A binding site made of both oily and charged surfaces poses two chemical problems at once: nonpolar side chains must be covered closely, and any polar group taken out of water needs a new partner. The site considered here, on the alginate O-acetyltransferase complex protein AlgJ from Burkholderiales, was of this kind. Its helices displayed leucine, valine and tryptophan alongside amides, arginines and aspartates.

The target sequence, possibly a single domain of the protein, was: MKPSDKPDTAGRPDAGRPDAGHRLTACVVAILLAAGLGWGGWRLAQARLSGADLAPSAWLDGSAGAVLNQALALPRQADVDTWNAALRYRLLGDLGDQVAMGCPQWLFYRDGLRPPPGVHVLDERLRLMRHWVRELRARQVQVLVVAVPDKSRIESAQLCGLPVSQPMRQVLDDWQAALRADGVPFVDLREALRAAPAPRFFRTDVHMNAQGAQAAAARVAEAALPLLSGAGTQAFKTDPAPAPQPRMGDLIVLAGLERAPPGWRPDLEQVSEAKIEPVRGGGLLDEPAPVDVLLAGTSNGRRSQFAERLGMGLGREVWNMSLDGGQFSGSLTMALNQRAQWPASLKLVIWEFSENALSLPLTADELALLARIP

The starting design was a 74-residue minibinder: MSEQTKKDIEFILFVMQIDHNFMRLQTTLIERFKGEISEEEYEERLKELYDNLEKIERQYGYKEQIDVFKELLS

Here is the predicted structure of the unmutated complex.
């Protein structure tokens, strides 16, 4: 006894019919294909008839033919990619395979949310870390390891339900527990960054903003001072902040939207940052202060004046060998490859990378080194 | 917006990329036929078109349809 109690029209006339959306889609697709074929036909006619007065452009007025040929030039791949990405963002809210949106206008890098499938490399990265720590200690140089917490960990209020995988939630604790067990100095930046005024990261970038960079640099300086002969004597000054300027966030670029017009991409951040610089000392008869701290970092070491903020906290100018795109080891290995040029005064290497690098595939150079070490 | 409408929009954006890749193939074939590019340049451009199909597949899927196009370029 199961009554079909819905009154319905007999054979609902719209059942099985294409809706208006399907017809519109078919029309748009037909127009795209016809435009492509028409364009191909025009180009073929030009090719077959060039050098003779039979080309379609030769049938037009010479000036009109030249304008038509120029107007029908093949769109560049970069322009097609930009508008394809812009339409995808504007119509679907989709930022591609590397960038995710959390709360409105808040972008996150997908490598900070989940590891690539099948990548389990923490043990290998610990072996590499132990090797480089050993090399530095053999040269009487101390190391301070700084894994910058991922933006998703610190700006978690801006995720709006965007998931973070369990491996990504765990990796920083596992890394730092191993460093602690090995007696390797490190800095945990999570508390300092969470305590700083929000936001601590740029909305459309993976990098710390001025507030985050200040909090992180101050905490790193605090941890570094016991590894040095106390604070140095270099004074720093902070100029007044300039008028805010628009800043292109790296995640907008990674989504393919850098060249998209306003309204077709996430809004640009308005950024103002007071310049930090060392104060020139007194007489020039004094020798320059020795370099005793090297920063072997990533782009984090160059953005938002991190190195200057670190130097201010140390009372020292820092030798900044940070490398954009260096990830886990690029700047450290570059610095070690130049160790013949290190000043004798060098006491400390601060090794900085973003925590998500712990979960990325090993590089070819990292694999080669692992094959040569115990 | 319905899930079907989202899929329809994705298909249109996929067709936009495929149609442009076809326009690039047409240009490459015409230039090779006219002798304006060498055999080496021709093969390099076919490789670029093939690699672009793999990029489109990562963005949109449609692996079965894209595999047909890849075979035409190999």
């Amino acid at each position: 006894m199961k009554p079909s109690d819905k009154p319905d029209t007999a054979g609902r006339p719209d059942a099985g019919r294409p809706d208006a959306g399907h017809r519109l889609t078919a029309c748009v697709v037909a127009i795209l294909l016809a435009a492509g074929l028409g364009w191909g036909g025009w180009r073929l006619a030009q090719a077959r008839l060039s050098g003779a007065d039979l080309a379609p452009s030769a049938w037009l007025d010479g000036s009109a033919g030249a304008v038509l040929n120029q107007a029908l030039a093949l769109p560049r791949q970069a322009d097609v990619d930009t508008w394809n990405a812009a339409l995808r963002y504007r119509l679907l809210g989709d930022l591609g395979d590397q960038v995710a949106m959390g709360c409105p206008q808040w972008l996150f890098y997908r490598d900070g949310l989940r590891p690539p499938p099948g990548v389990h490399v923490l043990d290998e990265r610990l072996r590499l870390m132990r090797h480089w720590v050993r090399e530095l200690r053999a040269r009487q140089v101390q190391v301070l390891v700084v894994a910058v917490p991922d933006k998703s960990r610190i700006e978690s209020a801006q995720l709006c339900g965007l998931p973070v995988s369990q491996p990504m939630r765990q990796v920083l604790d596992d890394w730092q527990a191993a460093l602690r067990a090995d007696g390797v100095p490190f800095v945990d930046l999570r508390e300092a960054l969470r305590a700083a005024p929000a936001p601590r990261f740029f909305r459309t970038d993976v990098h710390m903003n001025a507030q985050g960079a200040q909090a992180a640099a101050a905490r790193v300086a605090e941890a570094a001072l016991p590894l040095l002969s106390g604070a140095g004597t270099q004074a720093f000054k902070t100029d007044p902040a300039p008028a805010p300027q628009p800043r292109m966030g790296d995640l907008i670029v990674l989504a393919g939207l850098e060249r998209a017009p306003p309204g077709w991409r996430p809004d640009l951040e308005q950024v103002s940052e007071a310049k930090i610089e060392p104060v020139r000392g007194g007489g020039l008869l004094d020798e320059p202060a020795p370099v005793d701290v090297l920063l072997a970092g990533t782009s984090n070491g160059r953005r938002s004046q991190f190195a200057e903020r670190l130097g201010m906290g140390l009372g020292r100018e820092v030798w900044n060998m940070s490398l954009d795109g260096g990830q886990f080891s690029g700047s450290l290995t570059m610095a070690l490859n130049q160790r013949a040029q290190w000043p004798a005064s060098l006491k400390l290497v601060i090794w900085e990378f973003s925590e998500n690098a712990l979960s990325l595939p090993l590089t070819a150079d990292e694999l080669a080194l692992l094959a040569r070490i115990p | 917006m319905s899930e079907q409408t989202k899929k329809d929009i994705e298909f249109i954006l996929f067709v936009m990329q495929i149609d442009h890749n076809f326009m690039r193939l047409q240009t490459t074939l015409i230039e090779r036929f006219k002798g304006e590019i060498s055999e080496e340049e021709y093969e390099e451009r076919l490789k670029e078109l093939y690699d672009n199909l793999e990029k489109i597949e990562r963005q949109y899927g449609y692996k079965e349809q894209i595999d047909v196009f890849k075979e035409l370029l190999s």

All structures and binding effects described here were computed, and none was measured. In the starting model, the binder's first helix ran along the site and supplied most of the contacts, while its second helix reached target residues D81, N84 and R88. Each candidate was made from the baseline, meaning the best design up to that point, and was compared with it.

Candidate 1 carried E36K, a charge reversal in a binder loop, and was predicted to bind better. Neither the glutamate nor the lysine held a steady contact with the target. Binder H20 gained packing against target L74, but this was elsewhere in the interface, and the contacts did not explain the improvement. E36K was carried forward in the new baseline.

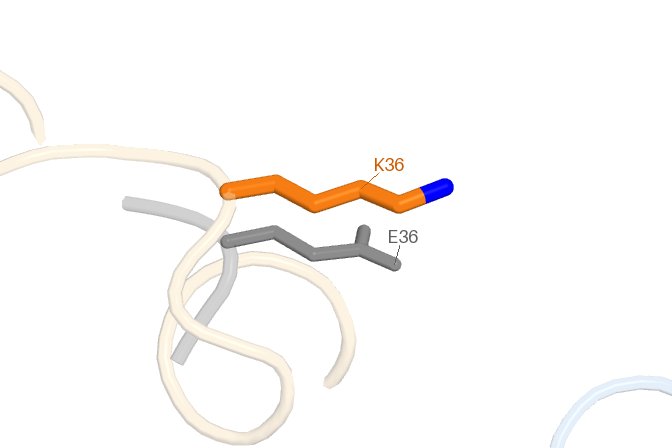
E36K is shown with the old side chain in gray and the new one in orange; target residues, blue in the close-ups, are too distant to appear here. Here and below, any dashes link polar atoms that lie close in one sampled model; the text follows the consensus of the predictions, so the two can differ.

Candidate 2 combined R24E, I30A and Y60F, and its predicted affinity was far lower. On the first helix, binder R24 had hydrogen-bonded to target Q77, whereas glutamate lay against target L74. Binder I30 had rested on target R43 and L44, which the short alanine scarcely reached. On the second helix, removing the hydroxyl of binder Y60 eliminated a hydrogen bond to target N84, and the ring only grazed target R88. Each loss was a plausible cause, but their shares could not be separated.

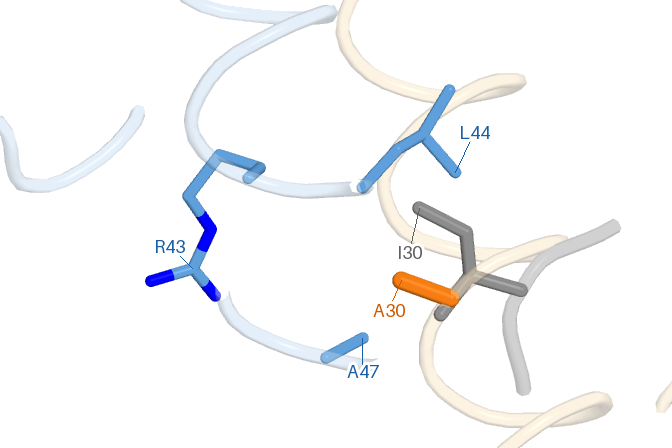
I30A is shown with target R43, L44 and A47.

Candidate 3 introduced D19S in the middle of the first helix, a mutation computed to be unfavorable. The aspartate had lightly touched target L32, L33 and G36, while serine brushed only L32. The binder shifted its pose, and its F11 and V15 lost their packing on target V29, as did its H20 on target L74. Even a side chain with faint contacts may therefore have helped to seat the helix.

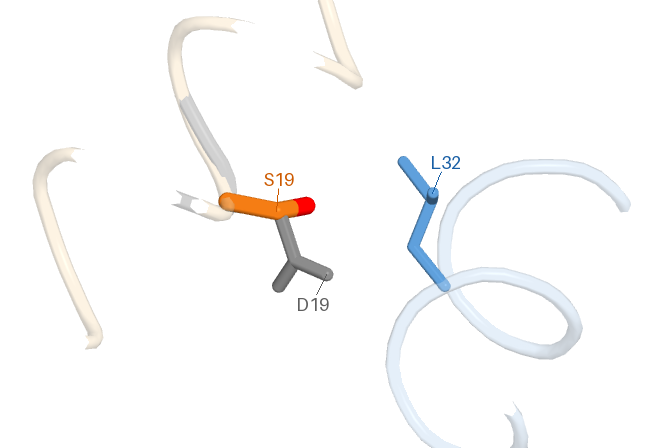
D19S is shown beside target L32, with the old binder superimposed on the new pose.

With D8N, F11T and R24I, all on the first helix, candidate 4 was expected to be a much weaker binder. Asparagine stayed against target T25 but lacked the hydrogen bond made by binder D8. The small threonine hardly reached target V29, which the ring of binder F11 had covered. Isoleucine lay on target L74 and could not replace the arginine's hydrogen bond to target Q77; that glutamine also lost a bond from binder N52 and gained one from binder N21. Replacement of R24 had now twice accompanied a large predicted loss, although never in isolation.

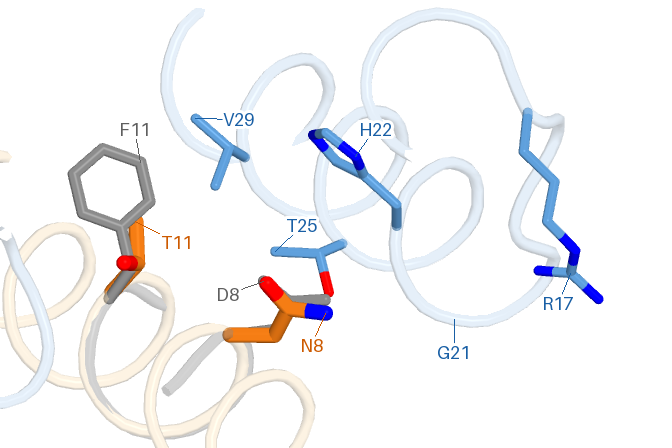
D8N and F11T are shown near target H22, T25 and V29.

Candidate 5 contained only V15F and was predicted to bind worse. On the first helix, valine had fitted against target V29 and L32. Phenylalanine met target L33 instead, and packing was lost between binder F11 and target V29, binder H20 and target L74, and binder M23 and target G36. Both side chains were nonpolar, so the likely problem was shape: the ring seemed too large for the space the valine had occupied.

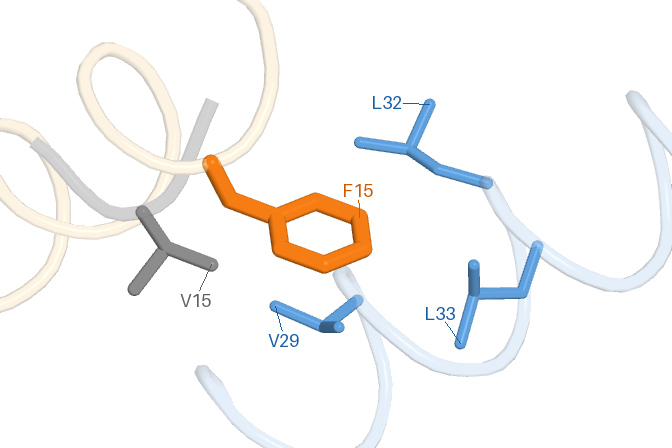
V15F is shown with target V29, L32 and L33.

In candidate 6, K55N on the second helix was predicted to be neutral. The lysine had formed a salt bridge with target D81, and asparagine made no lasting contact. An ion pair can contribute little overall, because its attraction is offset by the cost of drawing both charges away from water, and that may have applied here. The baseline kept K55.

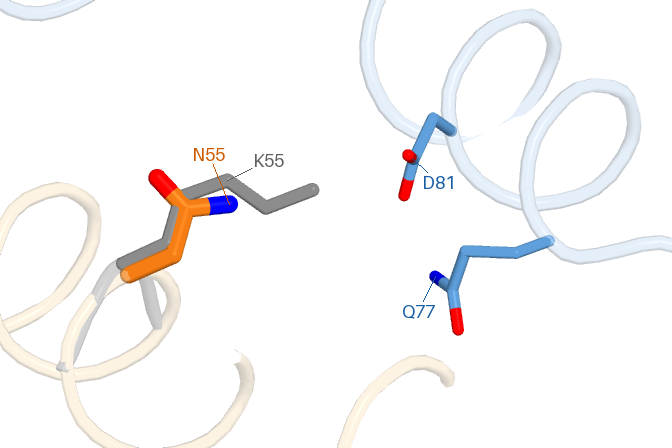
K55N is shown with target Q77 and D81.

Candidate 7 brought together Q4E, T27D and Q59N, leaving predicted affinity about the same. Binder T27 had only skimmed target W39 and L74, whereas aspartate packed against W39 and formed a salt bridge with target R43. On the second helix, binder N59 gained a backbone hydrogen bond with target R88. However, binder E4 placed a negative charge near the target's D19, and binder Q17 and N52 lost their hydrogen bonds to target Q77. Gains and losses may have cancelled, or all may have been small. The candidate was not adopted.

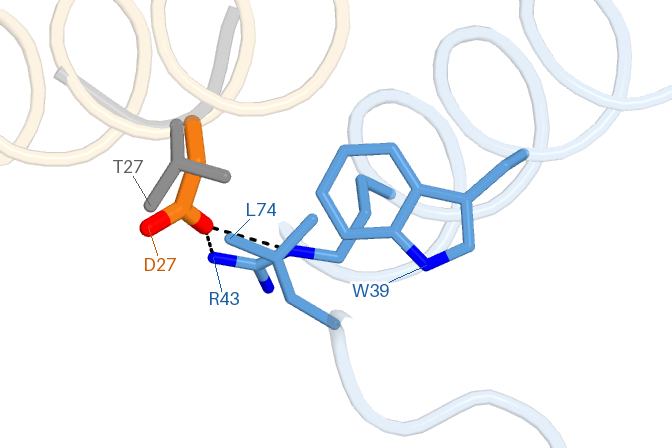
T27D is shown with target W39, R43 and L74.

Candidate 8 carried D19Q, which was computed to be neutral. Glutamine preserved the aspartate's light contacts with target L32, L33 and G36, although some packing was lost farther along the first helix. Taken with the serine result, this suggested that binder position 19 needed enough side chain to reach the opposing surface, but did not need a negative charge. The baseline was unchanged.

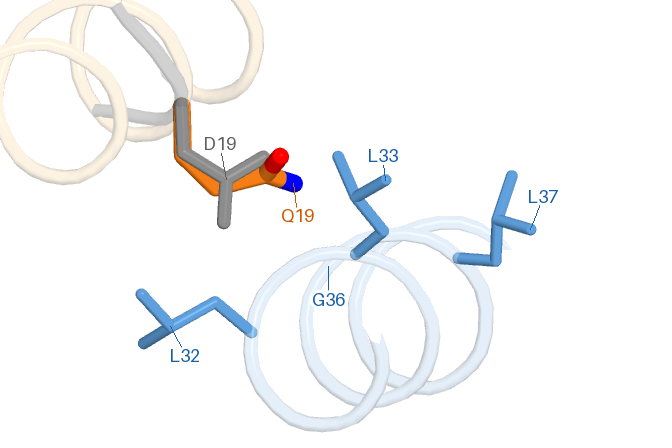
D19Q is shown with target L32, L33, G36 and L37.

Candidate 9 carried L13V, and the mutation was predicted to be strongly deleterious. From the first helix, binder L13 had packed against target L87 and R88 and made a backbone hydrogen bond with target N84. With valine, the binder could not be placed on the target with confidence, so there were no new contacts to interpret. Valine is shorter than leucine, branches closer to the backbone and is less suited to a helix. Lost reach, a less stable helix, or both could have been responsible.

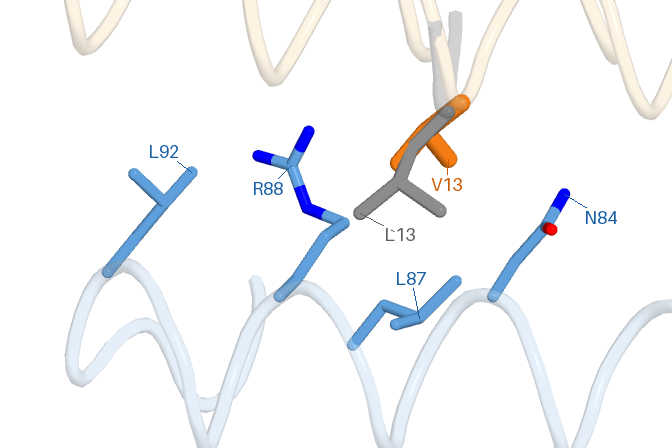
L13V is shown with target N84, L87, R88 and L92.

Candidate 10 combined E10R, M16W and T27D on the first helix and was expected to be a stronger binder. Arginine retained the packing of binder E10 on target L92 while removing a negative charge from the vicinity of target D94. Binder M16 had contacted target W83 and N84, and the broad indole of tryptophan extended that coverage to target V80 and L87. Binder D27 again lay against target W39 and paired with target R43.

Elsewhere, binder R58 gained a salt bridge to target D97 and binder Q59 settled against target R88 and G96, although some contacts, including that of binder V15 with target L32, were lost. Wider nonpolar coverage and better charge matching were both reasonable explanations, but no mutation could be credited individually. All three entered the new baseline.

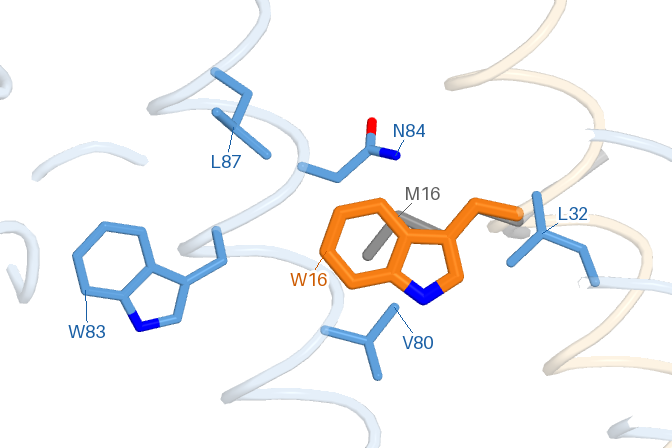
M16W is shown with target L32, V80, W83, N84 and L87.

For candidate 11, which added I9W, M23V and N52Y, predicted affinity was lower. Binder I9 had contacted both L91 and L92 of the target, but the larger tryptophan kept only L91. Shortening binder M23 to valine preserved contact with target G36 and L74 but gave up target W39, which also lost its packing with binder D27. On the second helix, the new tyrosine lay against target Q77 and hydrogen-bonded to target D81, while binder Q17 and H20 lost their bonds to Q77. The new interactions apparently failed to repay those displaced, and the candidate was set aside.

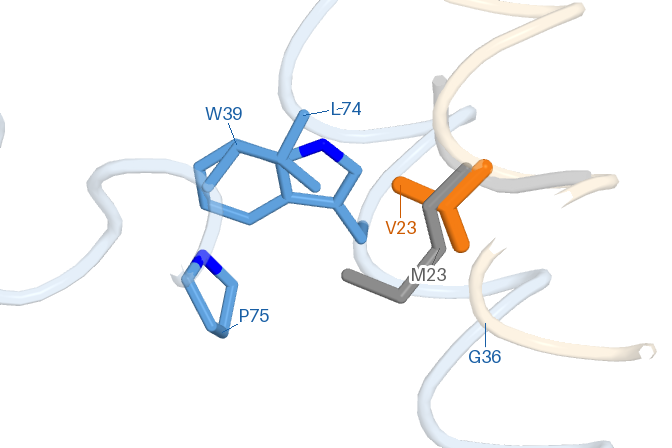
M23V is shown with target G36, W39, L74 and P75.

Candidate 12, bearing R58N on the second helix, was predicted to bind about as well as the baseline. The arginine's salt bridge with target D97 gave way to a glancing contact. As at binder position 55, an ion pair appeared dispensable, which made it an unlikely main source of the gain in candidate 10. R58 remained in the baseline.

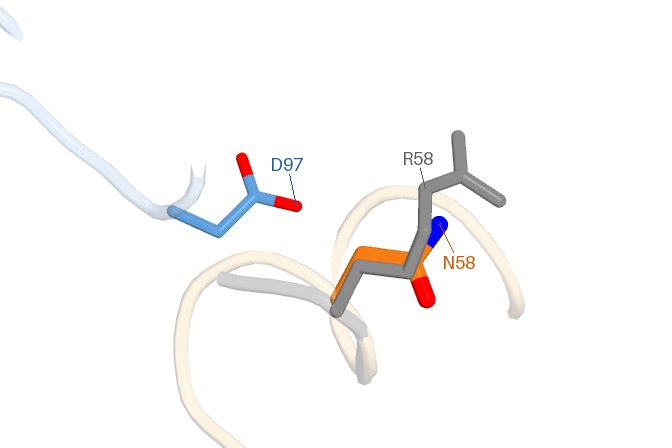
R58N is shown with target D97.

In candidate 13, D8E, E31D and K55N were together computed to be neutral. Both exchanges on the first helix conserved a carboxylate: binder E8 kept the hydrogen bond to target T25 and added one to target H22, while binder D31 maintained the salt bridge with target R43. K55N again removed the pairing with target D81, and binder R58 parted from target D97. The two acidic positions seemed to tolerate a change in length, at least in this combination. None of these mutations was retained.

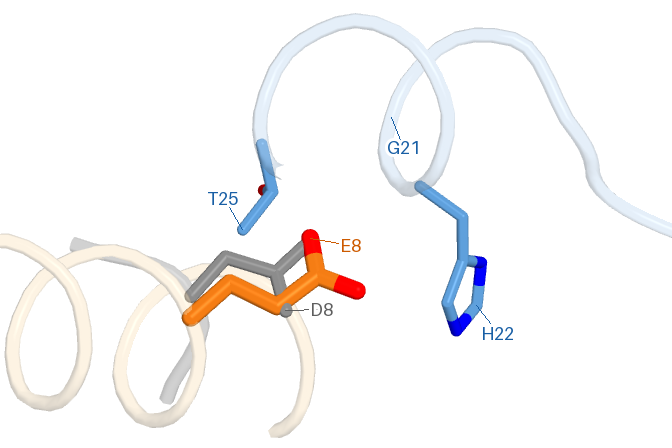
D8E is shown with target G21, H22 and T25.

Candidate 14 introduced H20F on the first helix, with little change in predicted affinity. Histidine had hydrogen-bonded to target Q77 and the backbone of target P75, while packing against both and against target V80. Phenylalanine could make neither bond, but it preserved the packing and extended it to target L74. Binder Q17 also lost its bond to Q77. A ring that filled the space may have mattered more than its polar atoms, or the added packing may have compensated for them. The baseline kept histidine.

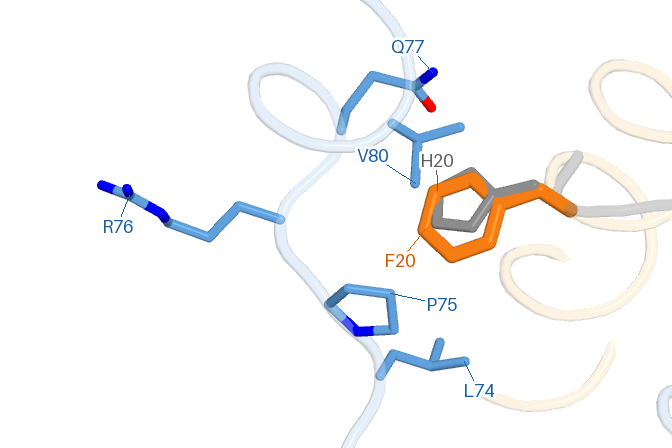
H20F is shown with target L74, P75, R76, Q77 and V80.

Candidate 15 carried W16F, Q17P and Q59N, a combination predicted to be deleterious. Phenylalanine retained only target V80 from the surface that binder W16 had covered. Proline stayed against target N84 but lost the hydrogen bonds of binder Q17 to target Q77 and D81; lacking a backbone NH, it may also have distorted the first helix. On the second helix, asparagine still touched target R88 but did not reproduce the bonds of binder Q59 to target D94 and the backbone of target D97. Any of these changes could have contributed, and none was kept.

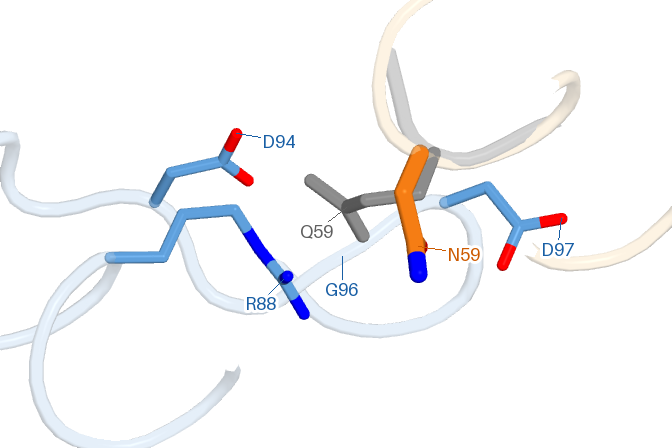
Q59N is shown with target R88, D94, G96 and D97.

The best design overall was candidate 10, which differed from the start by E10R, M16W, T27D and E36K. It was predicted to bind far better than the starting design, and its interface was modelled with confidence.

Its sequence was: MSEQTKKDIRFILFVWQIDHNFMRLQDTLIERFKGKISEEEYEERLKELYDNLEKIERQYGYKEQIDVFKELLS

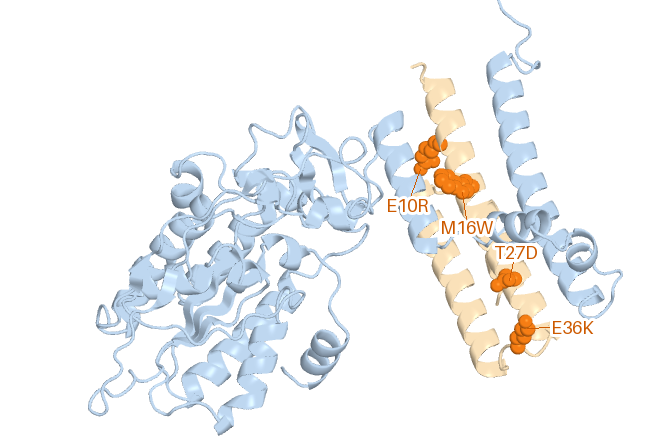
The whole final complex is shown with the target in pale blue, the binder in pale orange and the side chains that differ from the start as orange spheres.

For this target, the predictions favored a long helix bearing nonpolar side chains of closely matched size. The clearest evidence supported leucine at binder position 13, against target L87 and R88, and a compact valine at position 15, against target V29. Binder position 19 accepted aspartate or glutamine, and position 20 accepted either a histidine or a phenylalanine ring. Evidence from combined mutations, and thus less certain, supported a broad tryptophan at position 16 and the retention of binder I9, F11, M23 and I30.

Around this core, the favored design placed carboxylates at binder position 8, facing target T25, and at 27 and 31, facing target R43, with arginine replacing the acid at position 10 near target D94. Binder Q17, R24 and Y60 supplied hydrogen bonds to the target's Q77, D81 and N84 region, although none was tested alone, whereas the salt bridges of binder K55 and R58 were individually dispensable. The predictions argued against shortening binder position 13, shrinking 19 to serine or enlarging 15 to phenylalanine, and against combinations that removed packing and hydrogen bonds together or put proline within the binding helix.